Side-chain requirements for an antibody Fv against a putative pterin-4-alpha-carbinolamine dehydratase

The site on this putative pterin-4-alpha-carbinolamine dehydratase posed a problem of mixed chemistry. Serines and acidic side chains lay alongside exposed leucines and long basic residues, spread over helices, strands and loops. A binder had to cover the nonpolar patches while replacing the hydrogen bonds that polar groups lose when water is displaced.

The target sequence was: MSLADNKCIPCRGGVPPLTESQAMNLLGQLDSSWELTNSATHLQRSYLFKNFVHAMDFANKLADVAEEEGHHPELHIGWGKCTVDLWTHKINGLTESDFFLAAKSDRVLEIVRSATEGIQP

The starting Fv was: VH: EVQLVQSGAEVKKPGSSVKVSCKASGGSSSDYGISWVRQAPGQGLEWMGVIFIFVDRTDYAQKFQGRVTITADESTSTAYMELSSLRSEDTAVYYCARGWTPLSTGDLHYWGQGTLVTVSS VL: NFMLTQPHSVSESPGKTVTISCTRSSGGIGYGPVQWYQQRPGSAPTTVIYRNNKRPSGVPDRFSGSIDSSSNSASLTISGLKTEDEADYYCQSHKNSNNAIVFGGGTKLTVL

This is the structural model for those sequences.
């Protein structure tokens, strides 16, 4: 079962953030490009694209997934690049949902990449 | 099966340039990162930079910024590394390497056979 | 920026177990996944461990990888040592800035 197959669960607060050890274990299940940042309170990946329009297309498709899941990243978008920064704001730390959305972001990349190259997924 | 085949050994004089090629076969490598890694005699592995052919993006290690140029020809599935202003310290085996998954930046898995570049007066 | 530090050399007898350490200088060792490469003389590196503890197909299960937050290090453990395991071993991680790949300094394993 892939992390991307799990539903994001809204955080009600009062739930402790994942420990550093728990976050590291989940990180090992993601693409090697993901890293923990801000003393293991954030989860981050930068995605590369040909130009700004392709970066925006990825971001818009990811936004659709985030709205459906009820869990939202912070995005930094520039020419040919979209950085996805994930954490759970209510607890200022990481939950499993951050890792689930990270895996779903990688699936969005596959959809965008396959459409651009004409390669059947 | 993915294979990376590099150009042959070269002997160069100080102050000249060298351009090493790395041809990918056994599948498309155009949306994978192709990294260049060198190894001086008796020394460790040193990452030089990466190109993502499909998105035409390059990044260089700070040590080589200004002396290395990494390019690619998508039509031939070939990446190139050019190192200028050669010195005796640039004598090394130069490897190209590719990661596991498309557009991933975190790992290397497929390696070329290496190209010995000897810089001698 | 961070560095990965490995012992310069280790040695052990056939049939025994060896552990090669990889210590990260700043930030947590597990903040980026750790890979391990084997390099025999005259050959390109090959992957023996990826994403901290996973083995590629064809790598014997006597190779294992682990992360230890308390020592801020990764470890490659090779049990049941064989003479064919004599090689240089490199740990590797990455950082998002410049899409940079960071290698440890390498460890020469001698099987005596």

Residues were numbered sequentially along each chain, without an antibody numbering scheme, and binder residues are marked heavy or light. All structures and effects came from computation, and none was measured by experiment. Each step was compared with the working design, the best one found up to that point.

1. The first swap, light N96K, replaced a CDR-L3 asparagine that hydrogen-bonded to target Glu35 and Gln44. The variant scored level with the starting design and was not kept. Lysine lay against both residues but bonded only to Gln44, and light His94 lost contact with target Ser33. No salt bridge formed with Glu35, which may be why the added charge brought nothing.

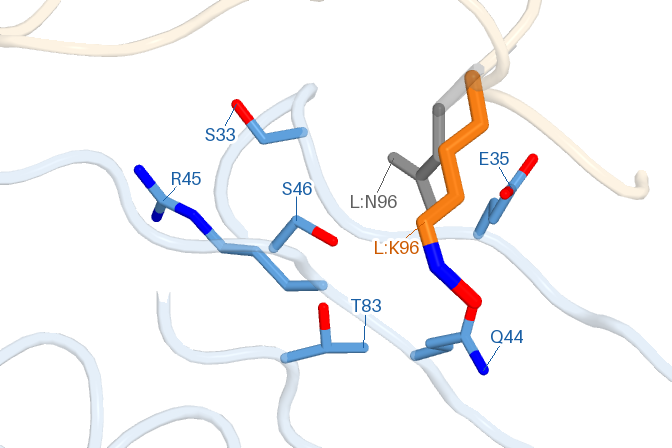
Light N96K is shown near target Glu35 and Gln44, with the old side chain gray, the new one orange and target residues blue. Dashes in these pictures mark polar contacts in a single prediction; a bond that most other predictions lack is treated as absent in the text.

2. Heavy F54L + light Y31S removed two aromatic rings. The phenylalanine had rested on target Lys50, Thr116 and Glu117, while the tyrosine had covered target Glu20, Leu36, Ser39 and Ala40, with hydrogen bonds to Glu20 and the target backbone. The pair was predicted to diminish binding greatly and was discarded. The variant could not be placed reliably on the target. Lost aromatic surface was a plausible cause, although the share of each swap was unknown.

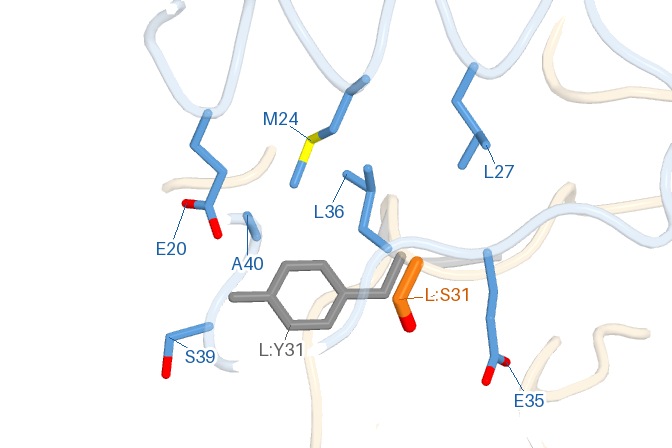
Light Y31S is laid onto the earlier design's pose, beside target Glu20, Leu36, Ser39 and Ala40.

3. Light G28R put arginine in place of a CDR-L1 glycine that had no consistent contact with the target. It scored above the starting sequence and became the working design. The arginine found no stable partner in this model, but light Ser69 gained a hydrogen bond to target Glu20, and the heavy Asp107 backbone gained one to target Ser32. The benefit may have come from a less flexible loop or from longer-range attraction to acidic residues.

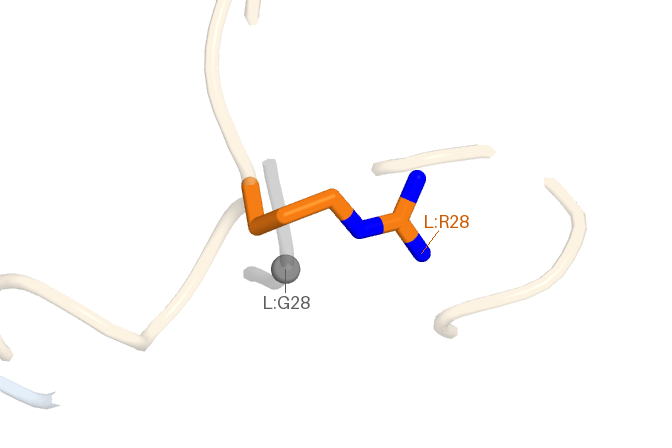
Light G28R is shown with no target residue close enough to be drawn.

4. In heavy V55M + light K54N, the valine had contacted target Leu48 and Phe49, and the lysine had lain against target Gly28. Together the swaps were predicted to boost binding, and both were carried forward. Methionine extended the contact to target Lys50, while asparagine hydrogen-bonded to the Gly28 backbone. Either the longer nonpolar chain or the short polar amide could have been responsible.

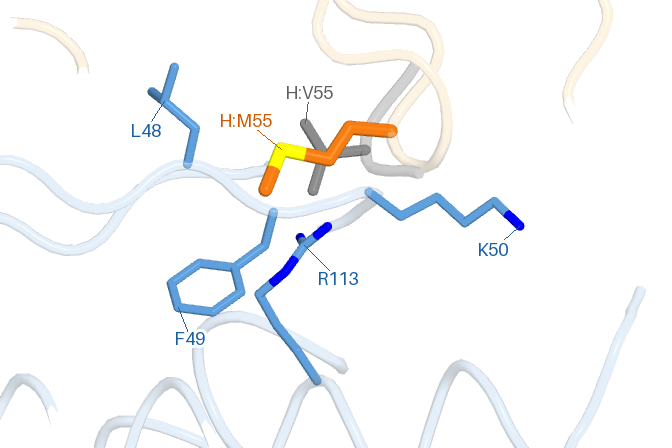
Heavy V55M is shown with target Leu48, Phe49 and Lys50.

5. Heavy S30K + heavy S104T changed two serines, the first grazing target Glu117 and the second hydrogen-bonded to target Asp31. This variant scored far below the working design and was dropped. Lysine made no lasting contact, and threonine bonded to target Ser33 in place of Asp31. Despite some new packing elsewhere, heavy Thr105 lost its hydrogen bonds to Ser33, and heavy Leu103 its backbone bond to target Arg45. The extra methyl group may have disturbed CDR-H3, though the swaps were not separated.

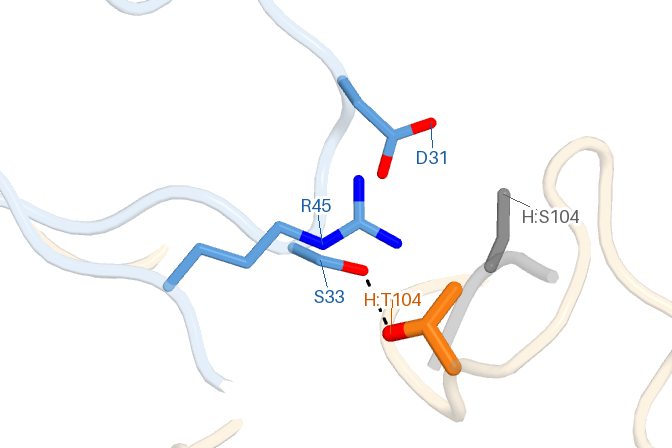
Heavy S104T is shown near target Asp31, Ser33 and Arg45, with the old binder laid onto the new pose.

6. Heavy F54Y + light K95E altered a ring that now sat against target Thr116, Glu117 and Gln120, and a lysine at the fringe of target Glu35. Predicted binding was essentially unchanged, and neither swap was kept. Tyrosine retained only the Glu117 contact, while glutamate stayed peripheral. Keeping a ring may have been sufficient, and the charge reversal was probably too exposed to matter much.

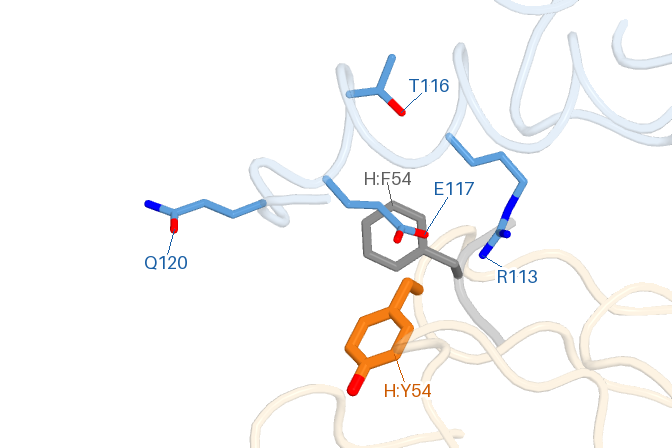
Heavy F54Y is shown with target Arg113, Thr116, Glu117 and Gln120.

7. Heavy F54V + heavy S104T replaced the same ring on the target helix, along with the serine bonded to target Asp31. A large drop in predicted binding followed, and the pair was rejected. Valine only brushed target Lys50, threonine again turned to target Ser33, and heavy Asp107 lost its backbone bond to target Ser32. The repeated change of partner cast suspicion on threonine, but loss of the ring could also have contributed.

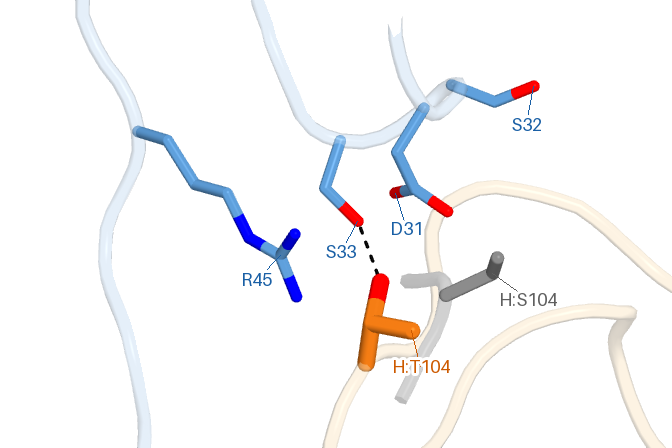
Heavy S104T is shown with target Asp31, Ser32, Ser33 and Arg45.

8. Light G32K + light N96D introduced opposite charges near target Glu35. The glycine had scarcely reached that residue, whereas the asparagine had hydrogen-bonded to it and to the backbone of target Ser33 and Gln44. The variant scored about the same as the working design, which was retained. Lysine formed a salt bridge with Glu35, while aspartate gave up the asparagine's bonds and brought a like charge close to it. A gain and a loss may have cancelled.

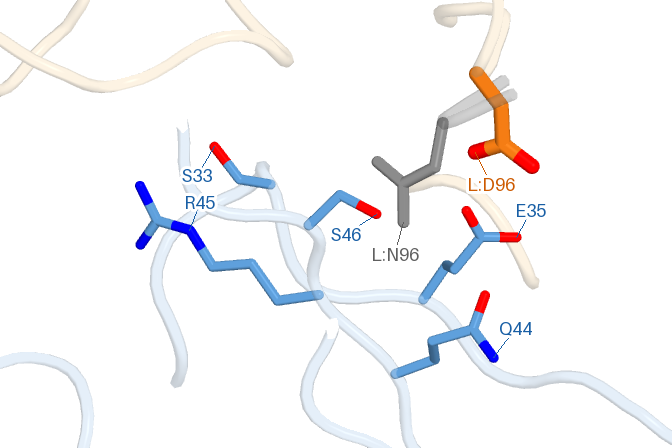
Light N96D is shown with target Ser33, Glu35 and Gln44.

9. Heavy L103G + heavy T105R fell within CDR-H3. The leucine had contacted target Leu109 and Arg113 and bonded through its backbone to target Arg45, and the threonine had hydrogen-bonded to target Ser33. Little change in binding was predicted, so the pair was set aside. The backbone bonds to Arg45 and Ser33 survived, and arginine reached target Leu48 and the backbone of target Ser46. The main chain seemed to matter more here than either original side chain.

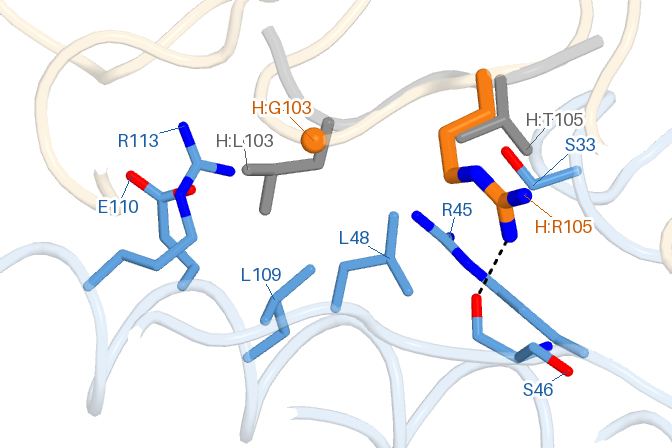
Heavy L103G + heavy T105R is shown with target Ser33, Arg45, Ser46, Leu48, Leu109 and Arg113.

10. Heavy L103Q + light N96P exchanged the leucine lying on target Leu109 and Arg113 and the asparagine bonded around target Glu35. The result was on a par with the working design and was not adopted. Glutamine touched Leu109 but lost the backbone bond to target Arg45, and proline met Glu35 without hydrogen bonds. A new salt bridge from light Arg28 to target Glu20 may have compensated, or the lost bonds may have been worth little.

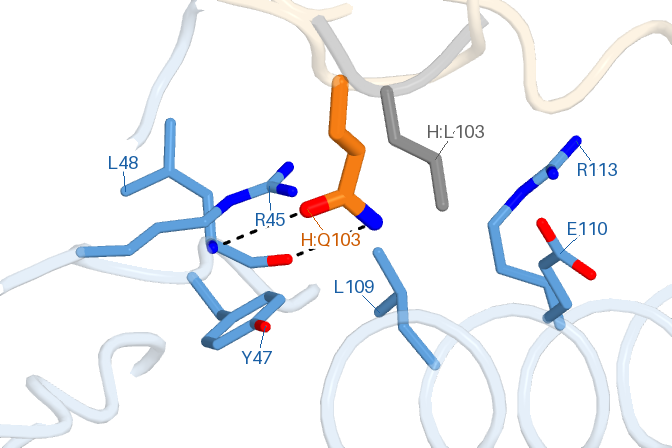
Heavy L103Q is shown with target Arg45, Leu109 and Arg113.

11. Heavy S29F placed a bulky ring at a CDR-H1 serine that only skimmed target Glu117. The swap was predicted to diminish binding and was not kept. Phenylalanine found no consistent partner, and heavy Leu103 lost its backbone bond to target Arg45. An indirect shift of the loops was possible, but the same bond had gone in step 10 without a net penalty, so the contacts did not fully explain the result.

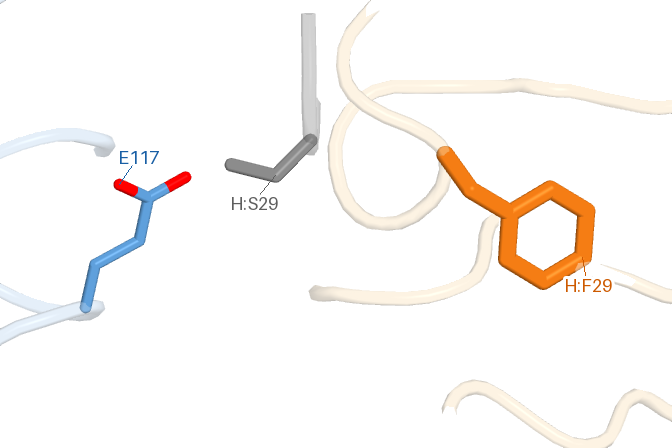
Heavy S29F is shown with target Glu117.

12. In heavy S104K + light H94L, the serine had bonded to target Asp31 and the histidine had leaned on target Ser33. The variant scored far below the working design and was discarded. No dependable model of the complex emerged. Although lysine might complement Asp31 in charge, it may have been too long for the space, and an effect of losing the histidine could not be excluded.

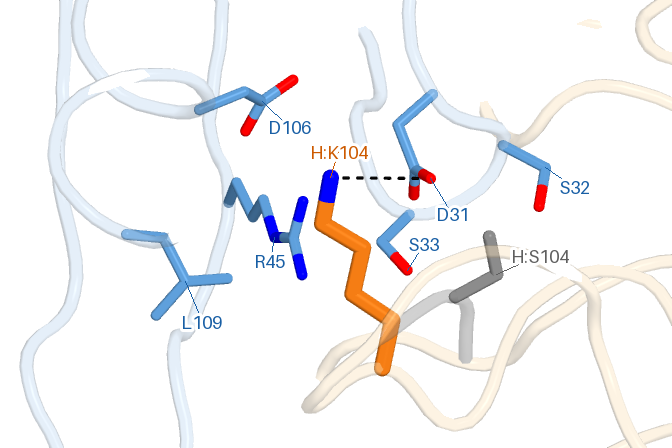
Heavy S104K is shown with target Asp31, Ser32, Ser33 and Arg45.

13. Heavy M55A + heavy T101E shortened the methionine spanning target Leu48, Phe49 and Lys50 and replaced a threonine hydrogen-bonded to target Asp31. The combination was predicted to boost binding and became the working design. Alanine still touched Leu48 and Phe49, and glutamate lay against Asp31, an unexpected pairing of two acids. Heavy Phe54 gained contacts with target Phe49 and Arg113, and heavy Pro102 with Arg113. The smaller residue may have let its neighbours settle closer, but neither swap could be credited alone.

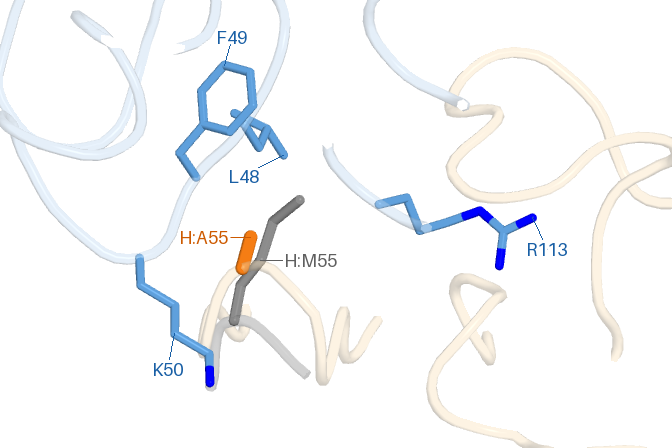
Heavy M55A is shown with target Leu48, Phe49, Lys50 and Arg113.

14. Heavy P102V + light N52Y changed the proline resting on target Arg113 and an asparagine in marginal contact with target Met24 and Leu27. The pair scored below the working design and was dropped. Tyrosine reached target Leu27 and Gly28, but light Pro33 lost its own contact with Leu27, and valine did not hold Arg113. The new ring may merely have displaced existing packing, while removal of proline may have loosened CDR-H3.

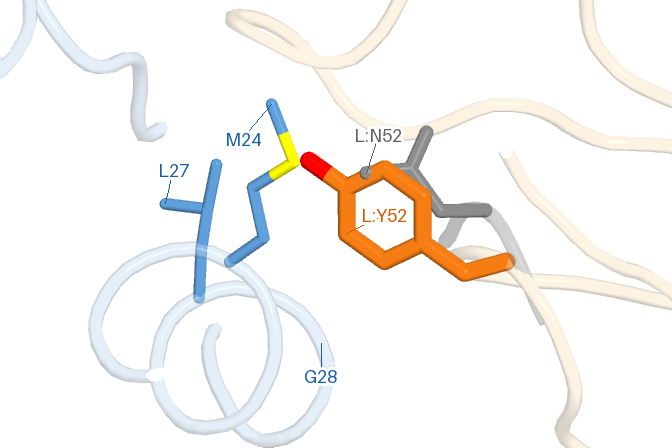
Light N52Y is shown with target Met24, Leu27 and Gly28.

15. Heavy S28I + light N53S involved two residues with no regular contact with the target. Predicted binding hardly moved, and the working design stood. Neither new side chain engaged the target, consistent with both positions lying outside the interface.

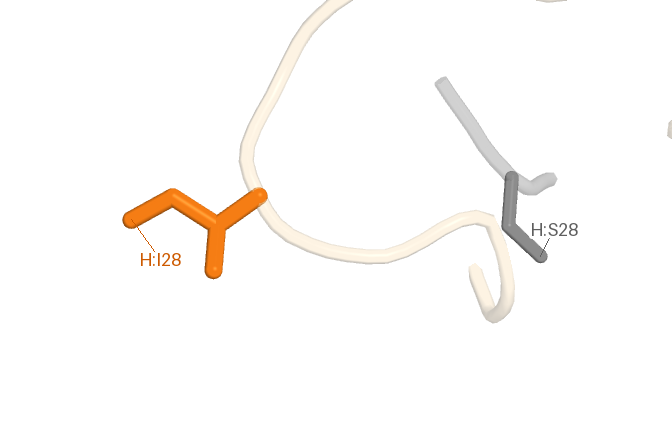
Heavy S28I is shown with the old binder laid onto the new pose and no target residue near enough to be drawn.

16. Heavy L103G, this time alone, removed the side chain that contacted target Leu109 and Arg113. It scored level with the working design and was not carried forward. Glycine kept the backbone bond to target Arg45, heavy Phe54 shifted from target Phe49 to Leu48, and light Arg51 gained contact with target Asp31. The leucine side chain thus appeared dispensable, as step 9 had suggested.

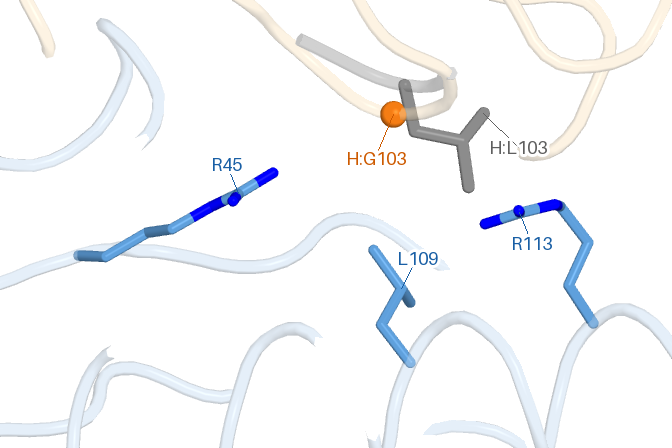
Heavy L103G is shown with target Arg45, Leu109 and Arg113.

17. Heavy D107S replaced an aspartate that lay against target Ser32 and hydrogen-bonded to it through both side chain and backbone. This single swap was predicted to diminish binding sharply and was rejected. Serine made only glancing contact with Ser32, and both bonds were lost. The position probably needed the reach and strong hydrogen-bond acceptance of a carboxylate.

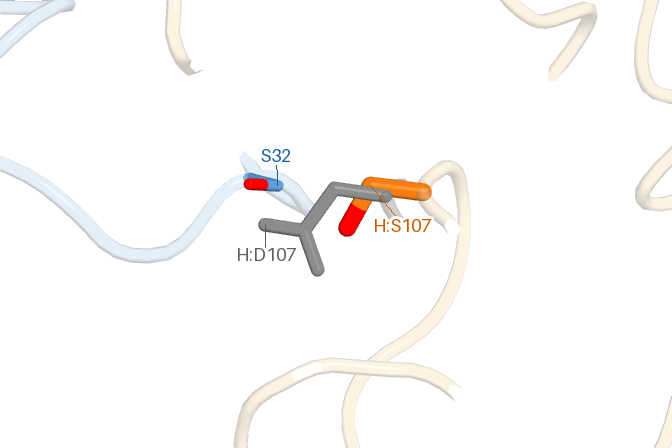
Heavy D107S is shown with target Ser32.

The best design was that of step 13, which scored far above the start and had a confidently predicted interface. It carried heavy V55A + heavy T101E + light G28R + light K54N.

Its sequence was: VH: EVQLVQSGAEVKKPGSSVKVSCKASGGSSSDYGISWVRQAPGQGLEWMGVIFIFADRTDYAQKFQGRVTITADESTSTAYMELSSLRSEDTAVYYCARGWEPLSTGDLHYWGQGTLVTVSS VL: NFMLTQPHSVSESPGKTVTISCTRSSGRIGYGPVQWYQQRPGSAPTTVIYRNNNRPSGVPDRFSGSIDSSSNSASLTISGLKTEDEADYYCQSHKNSNNAIVFGGGTKLTVL

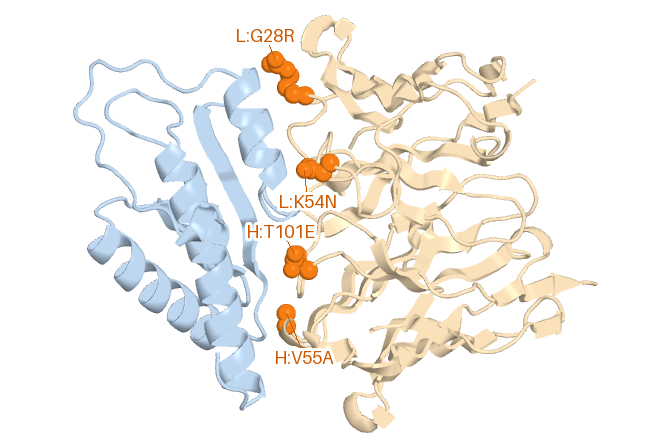
The whole final complex is shown with the target pale blue, the binder pale orange and the side chains that differ from the start as orange spheres.

Taken together, the predictions favored short polar side chains from CDR-H3 against the target loop from Asp31 to Ser33. The clearest case was heavy Asp107, bonded to target Ser32. They also favored keeping heavy Ser104, since every variant with threonine or lysine there scored far lower, although each carried a second swap.

On either side, the favored design retained aromatic rings: heavy Phe54 against target Phe49, Arg113 and Thr116, and light Tyr31 across target Glu20, Met24 and Leu36. Neither was tested alone, and tyrosine was tolerated at heavy 54. Supporting these were a small heavy Ala55 on target Leu48 and Phe49, introduced together with heavy Glu101, as well as heavy Pro102 on target Arg113 and light Asn54 bonded to the target Gly28 backbone. Light Arg28 was the only swap to improve predicted binding by itself, and it formed a salt bridge with target Glu20 in the final model.

Heavy 103 and light 96 accepted varied side chains without net gain. The predictions argued against shortening heavy Asp107, enlarging heavy Ser104, placing a bulky ring at heavy 29, or removing both flanking aromatic rings.